# Tuning an antibody Fv against a Streptomyces CdiI domain

One leucine stands out at this site: in the starting model, both antibody chains closed in on it, and acidic residues lay close by. It belongs to the target, a CdiI immunity protein domain-containing protein from Streptomyces.

Target sequence: MGAYPCLRLFAQTYFHQDFALEADDPIAIVAHFRRAASLERTQELRAEVLSILDAVTDDEAVARIWLKEAGAYYDPRPDGITPRNWLRRIAAELEEGDTRR

Starting Fv: VH: QVQLQESGPGLVKPSETLSLTCTVSGGSVSSFRSSWIRQPPGKGLEWIGYIKNKSKTNYNPSLKSRVTISVDTAKNQFSLNLNSVTAADTAVYYCARLRIGYPPDDNGSRGMDVWGQGTPVTVSS VL: DIVMTQSPLSLPVTPGEPASMSCRSSQSLLSPFGLNRLDWYLQKPGQSPQLLIYLASNRFSGVSDRFSGSGSGTNFTLKISRVEAEDVGVYYCMQLVQLPLTFGPGTKVDIK

Predicted complex (target, then binder):
Amino acid sequence: MGAYPCLRLFAQTYFHQDFALEADDPIAIVAHFRRAASLERTQELRAEVLSILDAVTDDEAVARIWLKEAGAYYDPRPDGITPRNWLRRIAAELEEGDTRR
Amino acid sequence: QVQLQESGPGLVKPSETLSLTCTVSGGSVSSFRSSWIRQPPGKGLEWIGYIKNKSKTNYNPSLKSRVTISVDTAKNQFSLNLNSVTAADTAVYYCARLRIGYPPDDNGSRGMDVWGQGTPVTVSS
Amino acid sequence: DIVMTQSPLSLPVTPGEPASMSCRSSQSLLSPFGLNRLDWYLQKPGQSPQLLIYLASNRFSGVSDRFSGSGSGTNFTLKISRVEAEDVGVYYCMQLVQLPLTFGPGTKVDIK
């Protein structure tokens, strides 16, 4: 089993080779996932992202996790977003709350 | 609201570069994917490519080695350069606004919702 | 590349009659979010294309409710409930699930 199964499935499904056709802004892809996925799947992904942020402080190592291990095609660095800040944005977008009202 | 207008020469010699400009009014060229599409006489539509965020380009692989799309934000314009043209490049060229979003949470619709009038280009000696 | 095909290529109609045309894709146009990424465009004689339908079934702003789109995956249909003279032109489908963006060859609607 890979170390980050939720992130891997998420990255390969939604940040695929043509991810730019999913939304005009990469963070909007995360927002659409939050709305479409079950609360359970959203919570599992967020917990995994937070565990990475807690355990891994080096941006280069986070980049490897996101791009190589998880297999995402979106690199946040040319957009001026550090790999750790990108994961923080994902976790913030997946934040639990009353999305039904 | 947003309007697009193509401009450029209607006749280009073989082996030369086709250069077209699309002028954007009623909105910002930076707010959408600036796209070029062409239509050979009596034929269908072919997507050439688009540019997003002034620098993120995607080109049809069939044209990728010859095409450049660029943005001039100061003039609110975007441009098409197609190098080394032949008779096969004779077509009407359209610029279009492409927006990719999701209906409930998006300021705009998906697809190419605004088109220029089209400009015919003939490649001939 | 995703190949788009359309049927029929020529569709003669009488004003007031319904019309129906189809678009097929070589691969599924269903996105991971469950959206069918297919647009329909109309090119009237001597005009540039105009958007009619996006995401397979959503009418673009200002488009008559005589137009409806349906379908999923690889098979899509555009229907006109009552054809009017101003509906004459070529109808193109376009997929937006994979680069390069590709159009179908068009269905030419004409008065018989």
């Amino acid at each position: 089993m890979g170390a980050y199964p939720c992130l891997r499935l998420f990255a390969q499904t939604y940040f695929h080779q043509d991810f730019a056709l999913e939304a005009d802004d990469p963070i909007a892809i995360v927002a659409h996932f939050r709305r479409a996925a079950s609360l359970e799947r959203t919570q599992e992904l967020r917990a995994e992202v937070l565990s990475i942020l807690d355990a891994v402080t080096d941006d280069e190592a986070v980049a490897r996790i996101w791009l190589k291990e998880a297999g995402a095609y979106y690199d946040p660095r040319p957009d001026g977003i550090t790999p750790r800040n990108w994961l923080r944005r994902i976790a913030a977008e997946l934040e639990e709350g009353d999305t039904r009202r | 609201q947003v309007q697009l207008q193509e401009s450029g020469p209607g006749l280009v010699k073989p082996s030369e570069t086709l250069s077209l400009t699309c002028t954007v009014s009623g909105g910002s060229v930076s707010s959408f994917r600036s796209s070029w599409i062409r239509q050979p006489p009596g034929k269908g539509l072919e997507w050439i490519g688009y540019i997003k965020n002034k620098s993120k380009t995607n080109y049809n692989p069939s044209l990728k080695s010859r095409v450049t799309i660029s943005v001039d934000t100061a003039k609110n314009q975007f441009s098409l350069n197609l190098n080394s043209v032949t008779a096969a490049d004779t077509a009407v060229y359209y610029c279009a606004r492409l927006r990719i979003g999701y209906p409930p949470d998006d300021n705009g619709s998906r697809g190419m919702d605004v088109w220029g009038q089209g400009t015919p280009v003939t490649v001939s000696s | 590349d995703i190949v788009m095909t359309q049927s029929p290529l020529s569709l003669p109609v009488t004003p007031g009659e319904p019309a129906s045309m189809s678009c097929r894709s070589s691969q599924s146009l269903l996105s991971p979010f469950g959206l069918n990424r297919l647009d329909w465009y109309l090119q009237k004689p001597g005009q540039s294309p105009q958007l009619l339908i996006y995401l397979a079934s959503n009418r673009f702003s200002g488009v008559s409710d005589r137009f409806s789109g349906s379908g999923s995956g690889t098979n899509f249909t555009l229907k006109i409930s009552r054809v009017e003279a101003e509906d004459v032109g070529v109808y193109y489908c376009m997929q937006l699930v994979q680069l390069p963006l590709t159009f179908g060859p068009g269905t030419k609607v004409d008065i018989k």

All structures and binding changes here were computed from predicted complexes, and none was measured. H: and L: mark the binder's heavy and light chains, each numbered sequentially, while unprefixed residues are the target's.

That leucine, L21, met H:I100, L:L99 and L:L101. Nearby, H:R33 formed a salt bridge with D24, and L:R37 formed one with E22.

## H:M112->L

H:M112->L — predicted call: no real difference. Neither side chain at this CDR-H3 position made steady contact with the target, which probably explains why the hydrophobic swap mattered so little. L:F33 lost its packing against the target's F33, and the starting design stayed.

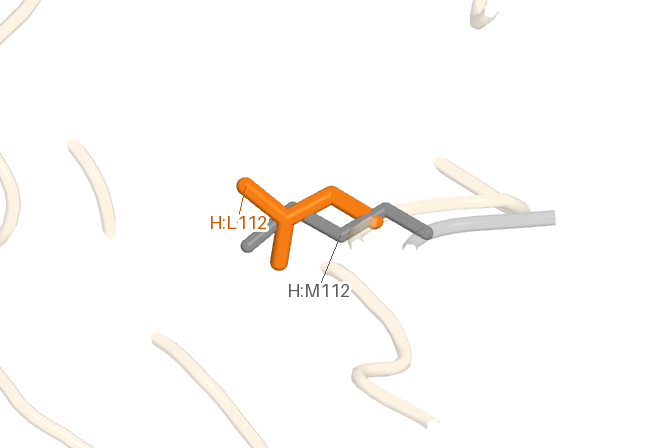
H:M112->L, with no target residue near enough to draw; close-ups show the old side chain in gray, the new one in orange and target residues in blue. These views use one predicted model apiece and draw its polar contacts as dashes; only those that persist from model to model count as bonds in the text.

## H:Y50->K

In terms of binding the target, H:Y50->K was predicted to be inferior to the starting design. Tyrosine and lysine both only grazed L21 from CDR-H2, and L:L99 gained packing on D18, so the contacts don't explain the drop. A flexible, charged side chain may be a poor substitute for a ring beside a leucine.

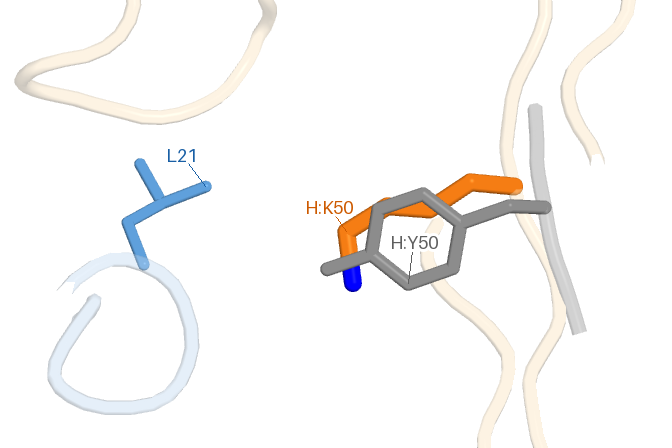
H:Y50->K beside the target's L21.

## L:P32->A

What L:P32->A did to predicted binding was improve it. The CDR-L1 proline had packed on T13, Y14 and E22. Alanine kept the Y14 contact and formed a backbone hydrogen bond to E22.

Proline has no backbone NH, so replacing it plausibly freed a donor for this acidic neighbor. The gain came even though L:R37 lost its E22 salt bridge and H:K52 stopped packing on D24. This mutant became the best design so far.

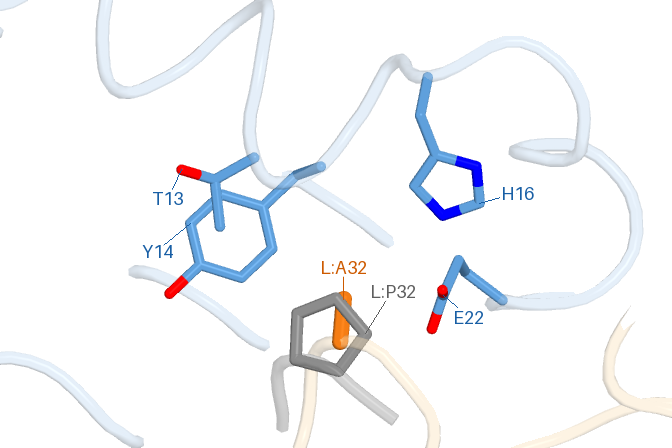
L:P32->A with target residues T13, Y14, H16 and E22.

## H:Y50->H

H:Y50->H — computed call: worse than the best design so far. Tyrosine brushed A20 and L21, whereas histidine made no steady contact. Since lysine had also fallen short, tyrosine's large ring may help shape this edge of the binding surface despite touching the target so lightly.

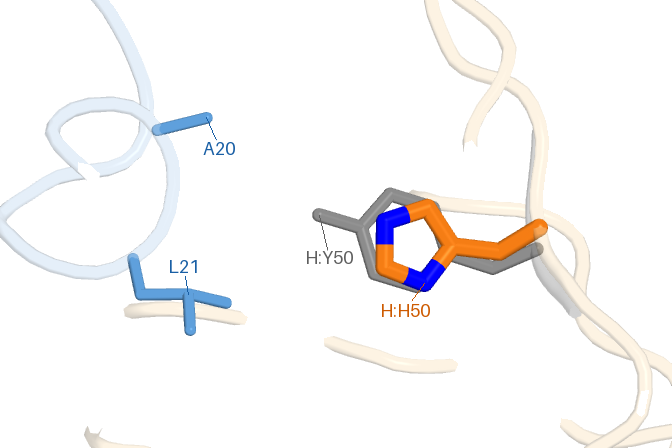
H:Y50->H near the target's A20 and L21.

## L:S31->G

For target binding, L:S31->G was expected to be on par with the best design so far. Both residues only skimmed E22 from CDR-L1, although the mutant lost L:F33's packing on that glutamate. The serine hydroxyl apparently contributed little, and the mutation was not kept.

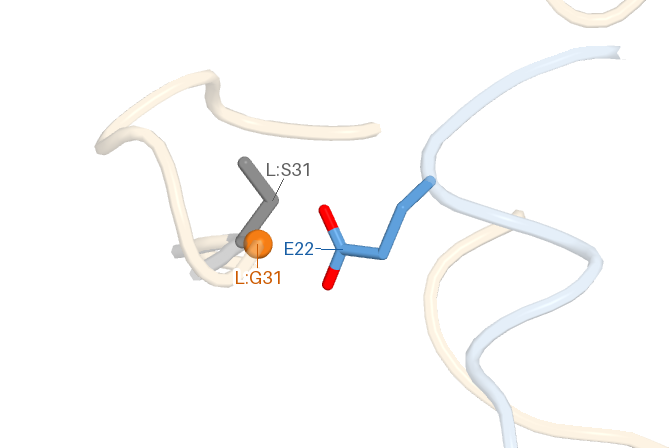
L:S31->G next to the target's E22.

## L:S31->Y

What L:S31->Y did to modelled binding was reduce it. Tyrosine reached H16, H:Y102 gained hydrogen bonds to E22, and H:K52 packed on D24 again. However, L:A32 lost its backbone bond to E22, L:F33 its packing there, and L:R37 its bond to the L21 backbone.

With glycine tolerated, bulk seems the likely problem: the ring may have nudged CDR-L1 out of position.

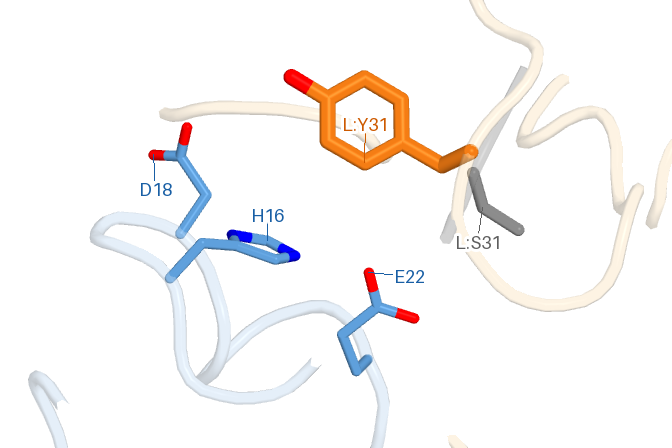
L:S31->Y among target residues H16, D18 and E22.

## H:I100->P

H:I100->P — predicted call: worse. This CDR-H3 isoleucine packed on L21 and A23, but proline held only L21. A new backbone hydrogen bond from H:G101 to D24 did not make up for it. Proline's compact, constrained ring probably covered the nonpolar patch less well.

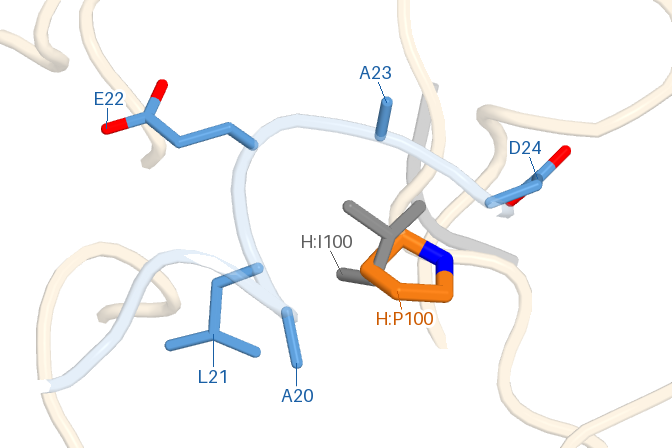
H:I100->P against the target stretch from A20 to D24.

## H:I100->E

In terms of predicted binding, H:I100->E was far inferior to the best design so far. The mutant could not be placed on the target with confidence, so there were no new contacts to read. Presumably a carboxylate suited neither the nonpolar L21 and A23 nor the acidic E22 and D24 beside them. Isoleucine stayed.

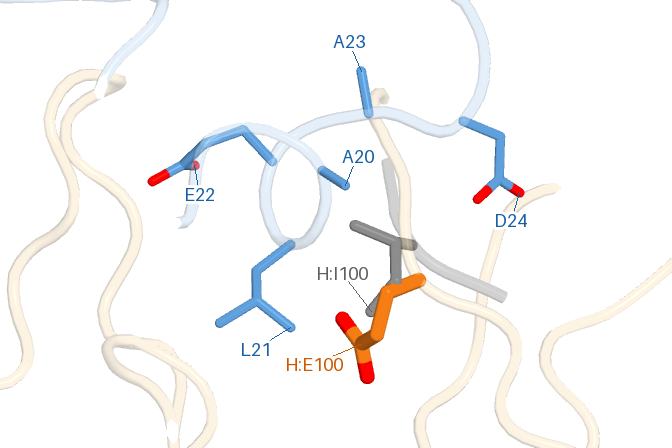
H:I100->E with the target's A20, L21, E22, A23 and D24.

## L:L101->F

The computed effect of L:L101->F was to reduce binding. Both side chains packed on L21 from CDR-L3, but with phenylalanine, L:Q98 lost its packing on D18. The larger ring may have shifted the loop without finding any new partner.

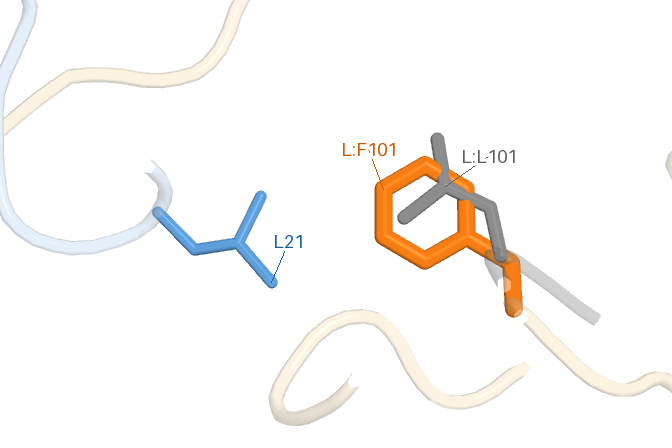
L:L101->F beside the target's L21.

## H:G101->E

H:G101->E — modelled call: worse. Glycine lay lightly against E22, and glutamate just reached D24. H:Y102 gained packing on A28 and a hydrogen bond to H32, and L:S31 bonded to E22, but L:A32 came off Y14. Likely costs were charge repulsion and the loss of glycine's flexibility in CDR-H3.

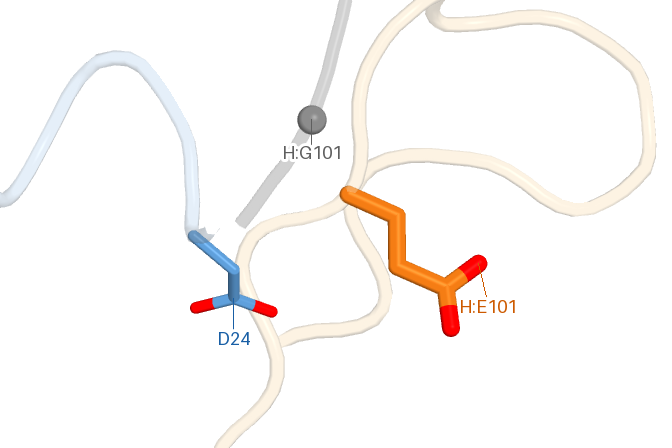
H:G101->E near the target's D24.

## H:D106->S

As a binder, the H:D106->S mutant was predicted to rank below the best design so far. Neither residue touched the target steadily. Elsewhere, H:Y102 bonded to H32, L:S31 bonded to E22 and L:R37 packed on E22, so the contacts leave the result unexplained. The aspartate may help organize CDR-H3 itself.

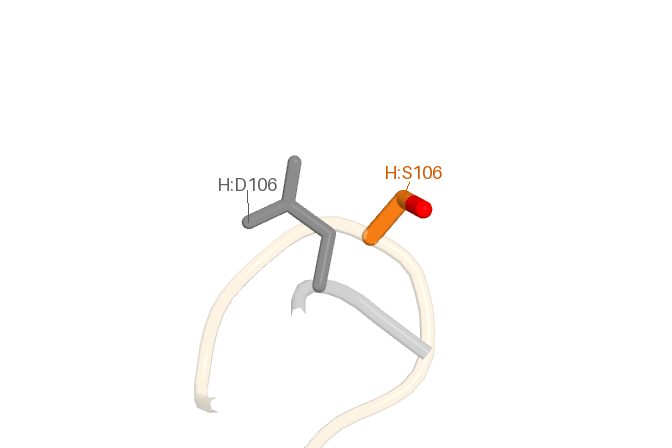
H:D106->S, with no target residue close enough to be drawn.

## L:V97->I

What L:V97->I was expected to do to binding was weaken it. Valine and isoleucine both made only glancing contact with D18 and L21, which gives no clear cause. Perhaps CDR-L3 had no room for the extra carbon.

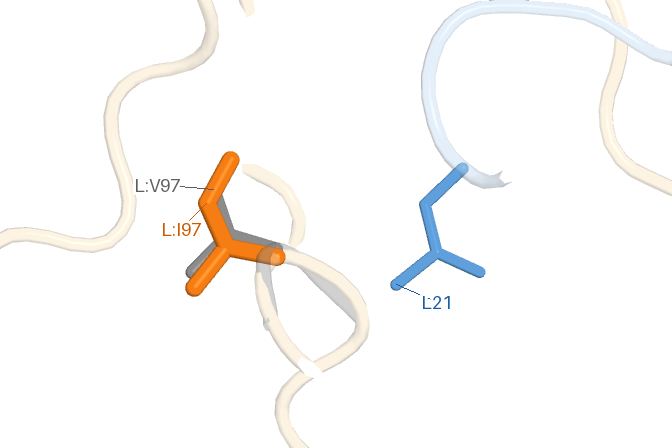
L:V97->I near the target's L21.

## L:L99->F

L:L99->F — predicted call: better. Leucine had packed on L21 while its backbone hydrogen-bonded to D18. Phenylalanine kept both and spread its packing to D18 and A20. H:R33 also gained a bond to the D24 backbone, while L:F33 lost its packing on E22.

This CDR-L3 position apparently faced a surface broad enough for a flat ring. The mutation joined L:P32->A in the best design so far.

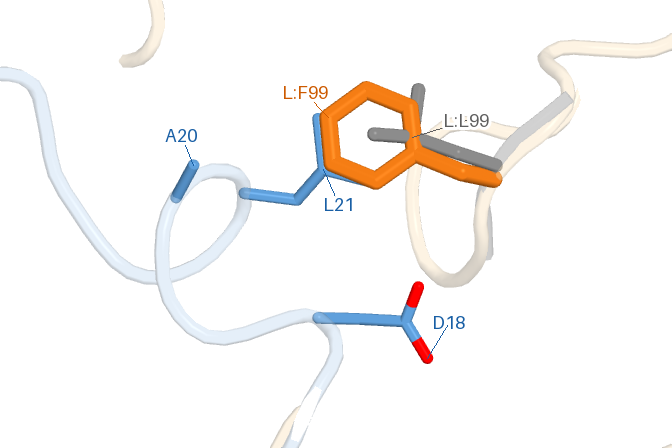
L:L99->F against target residues D18, A20 and L21.

## L:A32->H

In terms of modelled binding, L:A32->H was inferior to the best design so far. Histidine packed on T13, Y14 and H16 and hydrogen-bonded to H16 and E22, but alanine's backbone bond to E22 was gone. L:F33 packed on E22 again, and H:R33 traded its bond to the D24 backbone for a salt bridge.

Proline and histidine both touched more of the target than alanine, yet fared worse. A small side chain may let the backbone approach E22 more closely.

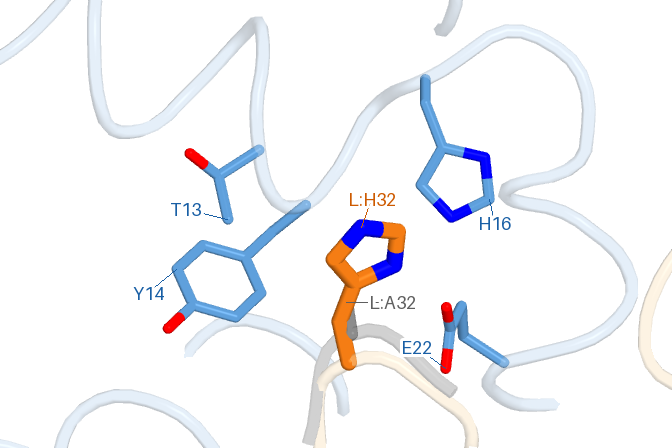
L:A32->H with the target's T13, Y14, H16 and E22.

## L:F99->P

What L:F99->P did to computed binding was lower it. Proline still packed on D18 and L21, but lost A20 and the backbone bond to D18, consistent with its missing NH. The effects spread: H:R33 and H:I100 lost bonds to the D24 backbone, and L:R37 lost its bond to the L21 backbone.

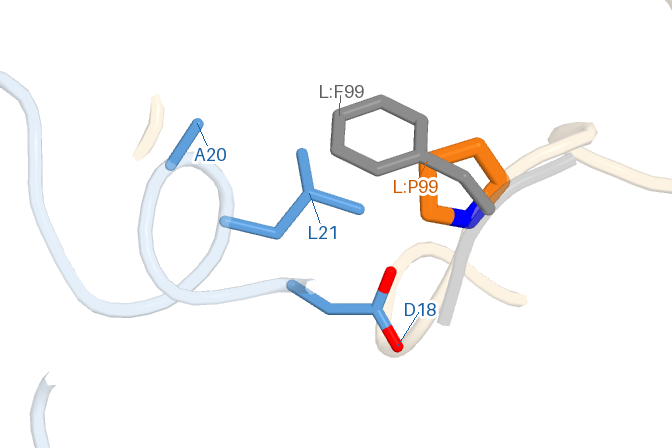
L:F99->P beside target residues D18, A20 and L21.

## L:F99->A

L:F99->A — expected call: worse. Alanine kept the backbone bond to D18 but none of the packing, and H:R33 again lost its bond to the D24 backbone. The hydrogen bond alone was evidently not enough. Leucine, proline and alanine all covered less of this patch than phenylalanine, which was retained.

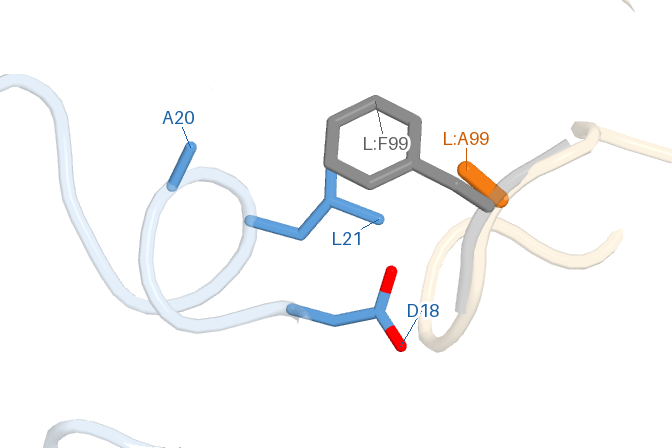
L:F99->A near the target's D18, A20 and L21.

## The final design

The best design overall carried L:P32->A and L:L99->F. It was predicted to bind far better than the start, with a confidently modelled interface.

Final Fv: VH: QVQLQESGPGLVKPSETLSLTCTVSGGSVSSFRSSWIRQPPGKGLEWIGYIKNKSKTNYNPSLKSRVTISVDTAKNQFSLNLNSVTAADTAVYYCARLRIGYPPDDNGSRGMDVWGQGTPVTVSS VL: DIVMTQSPLSLPVTPGEPASMSCRSSQSLLSAFGLNRLDWYLQKPGQSPQLLIYLASNRFSGVSDRFSGSGSGTNFTLKISRVEAEDVGVYYCMQLVQFPLTFGPGTKVDIK

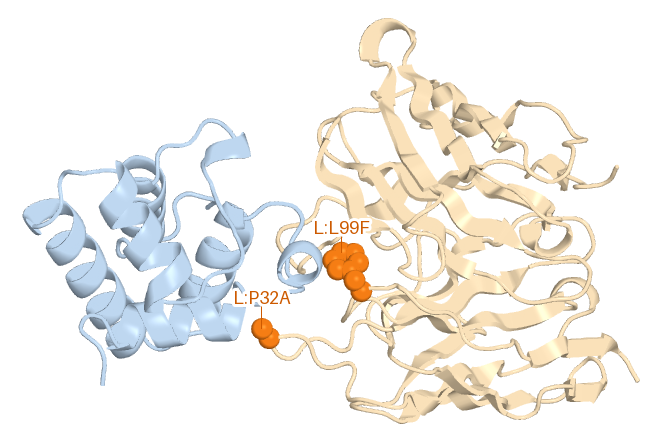
The whole final complex, with the target in pale blue, the binder in pale orange and the side chains that differ from the start as orange spheres.

## What this target wants

The predictions favor a well-fitted hydrophobic cover over L21: isoleucine at H:100 reaching A23, phenylalanine at L:99 spanning D18 and A20, and leucine at L:101. They also favor backbone hydrogen bonds to the surrounding acidic residues, from L:99 to D18, H:100 to D24 and a small alanine at L:32 to E22.

Other contacts in the final model came from positions that were never varied. L:F33 packed on Y14, I29, H32 and F33, H:Y102 on H32, and L:Q98 on D18. H:R33, H:K52 and L:R37 hydrogen-bonded to the target backbone between A20 and D24, and H:K56 paired with D79.

The predictions argue against glutamate at H:100 or H:101, proline at L:32, L:99 or H:100, and extra bulk at L:31, L:32, L:97 or L:101. They also favor leaving H:Y50 and H:D106 in place, even though these made little or no direct contact with the target.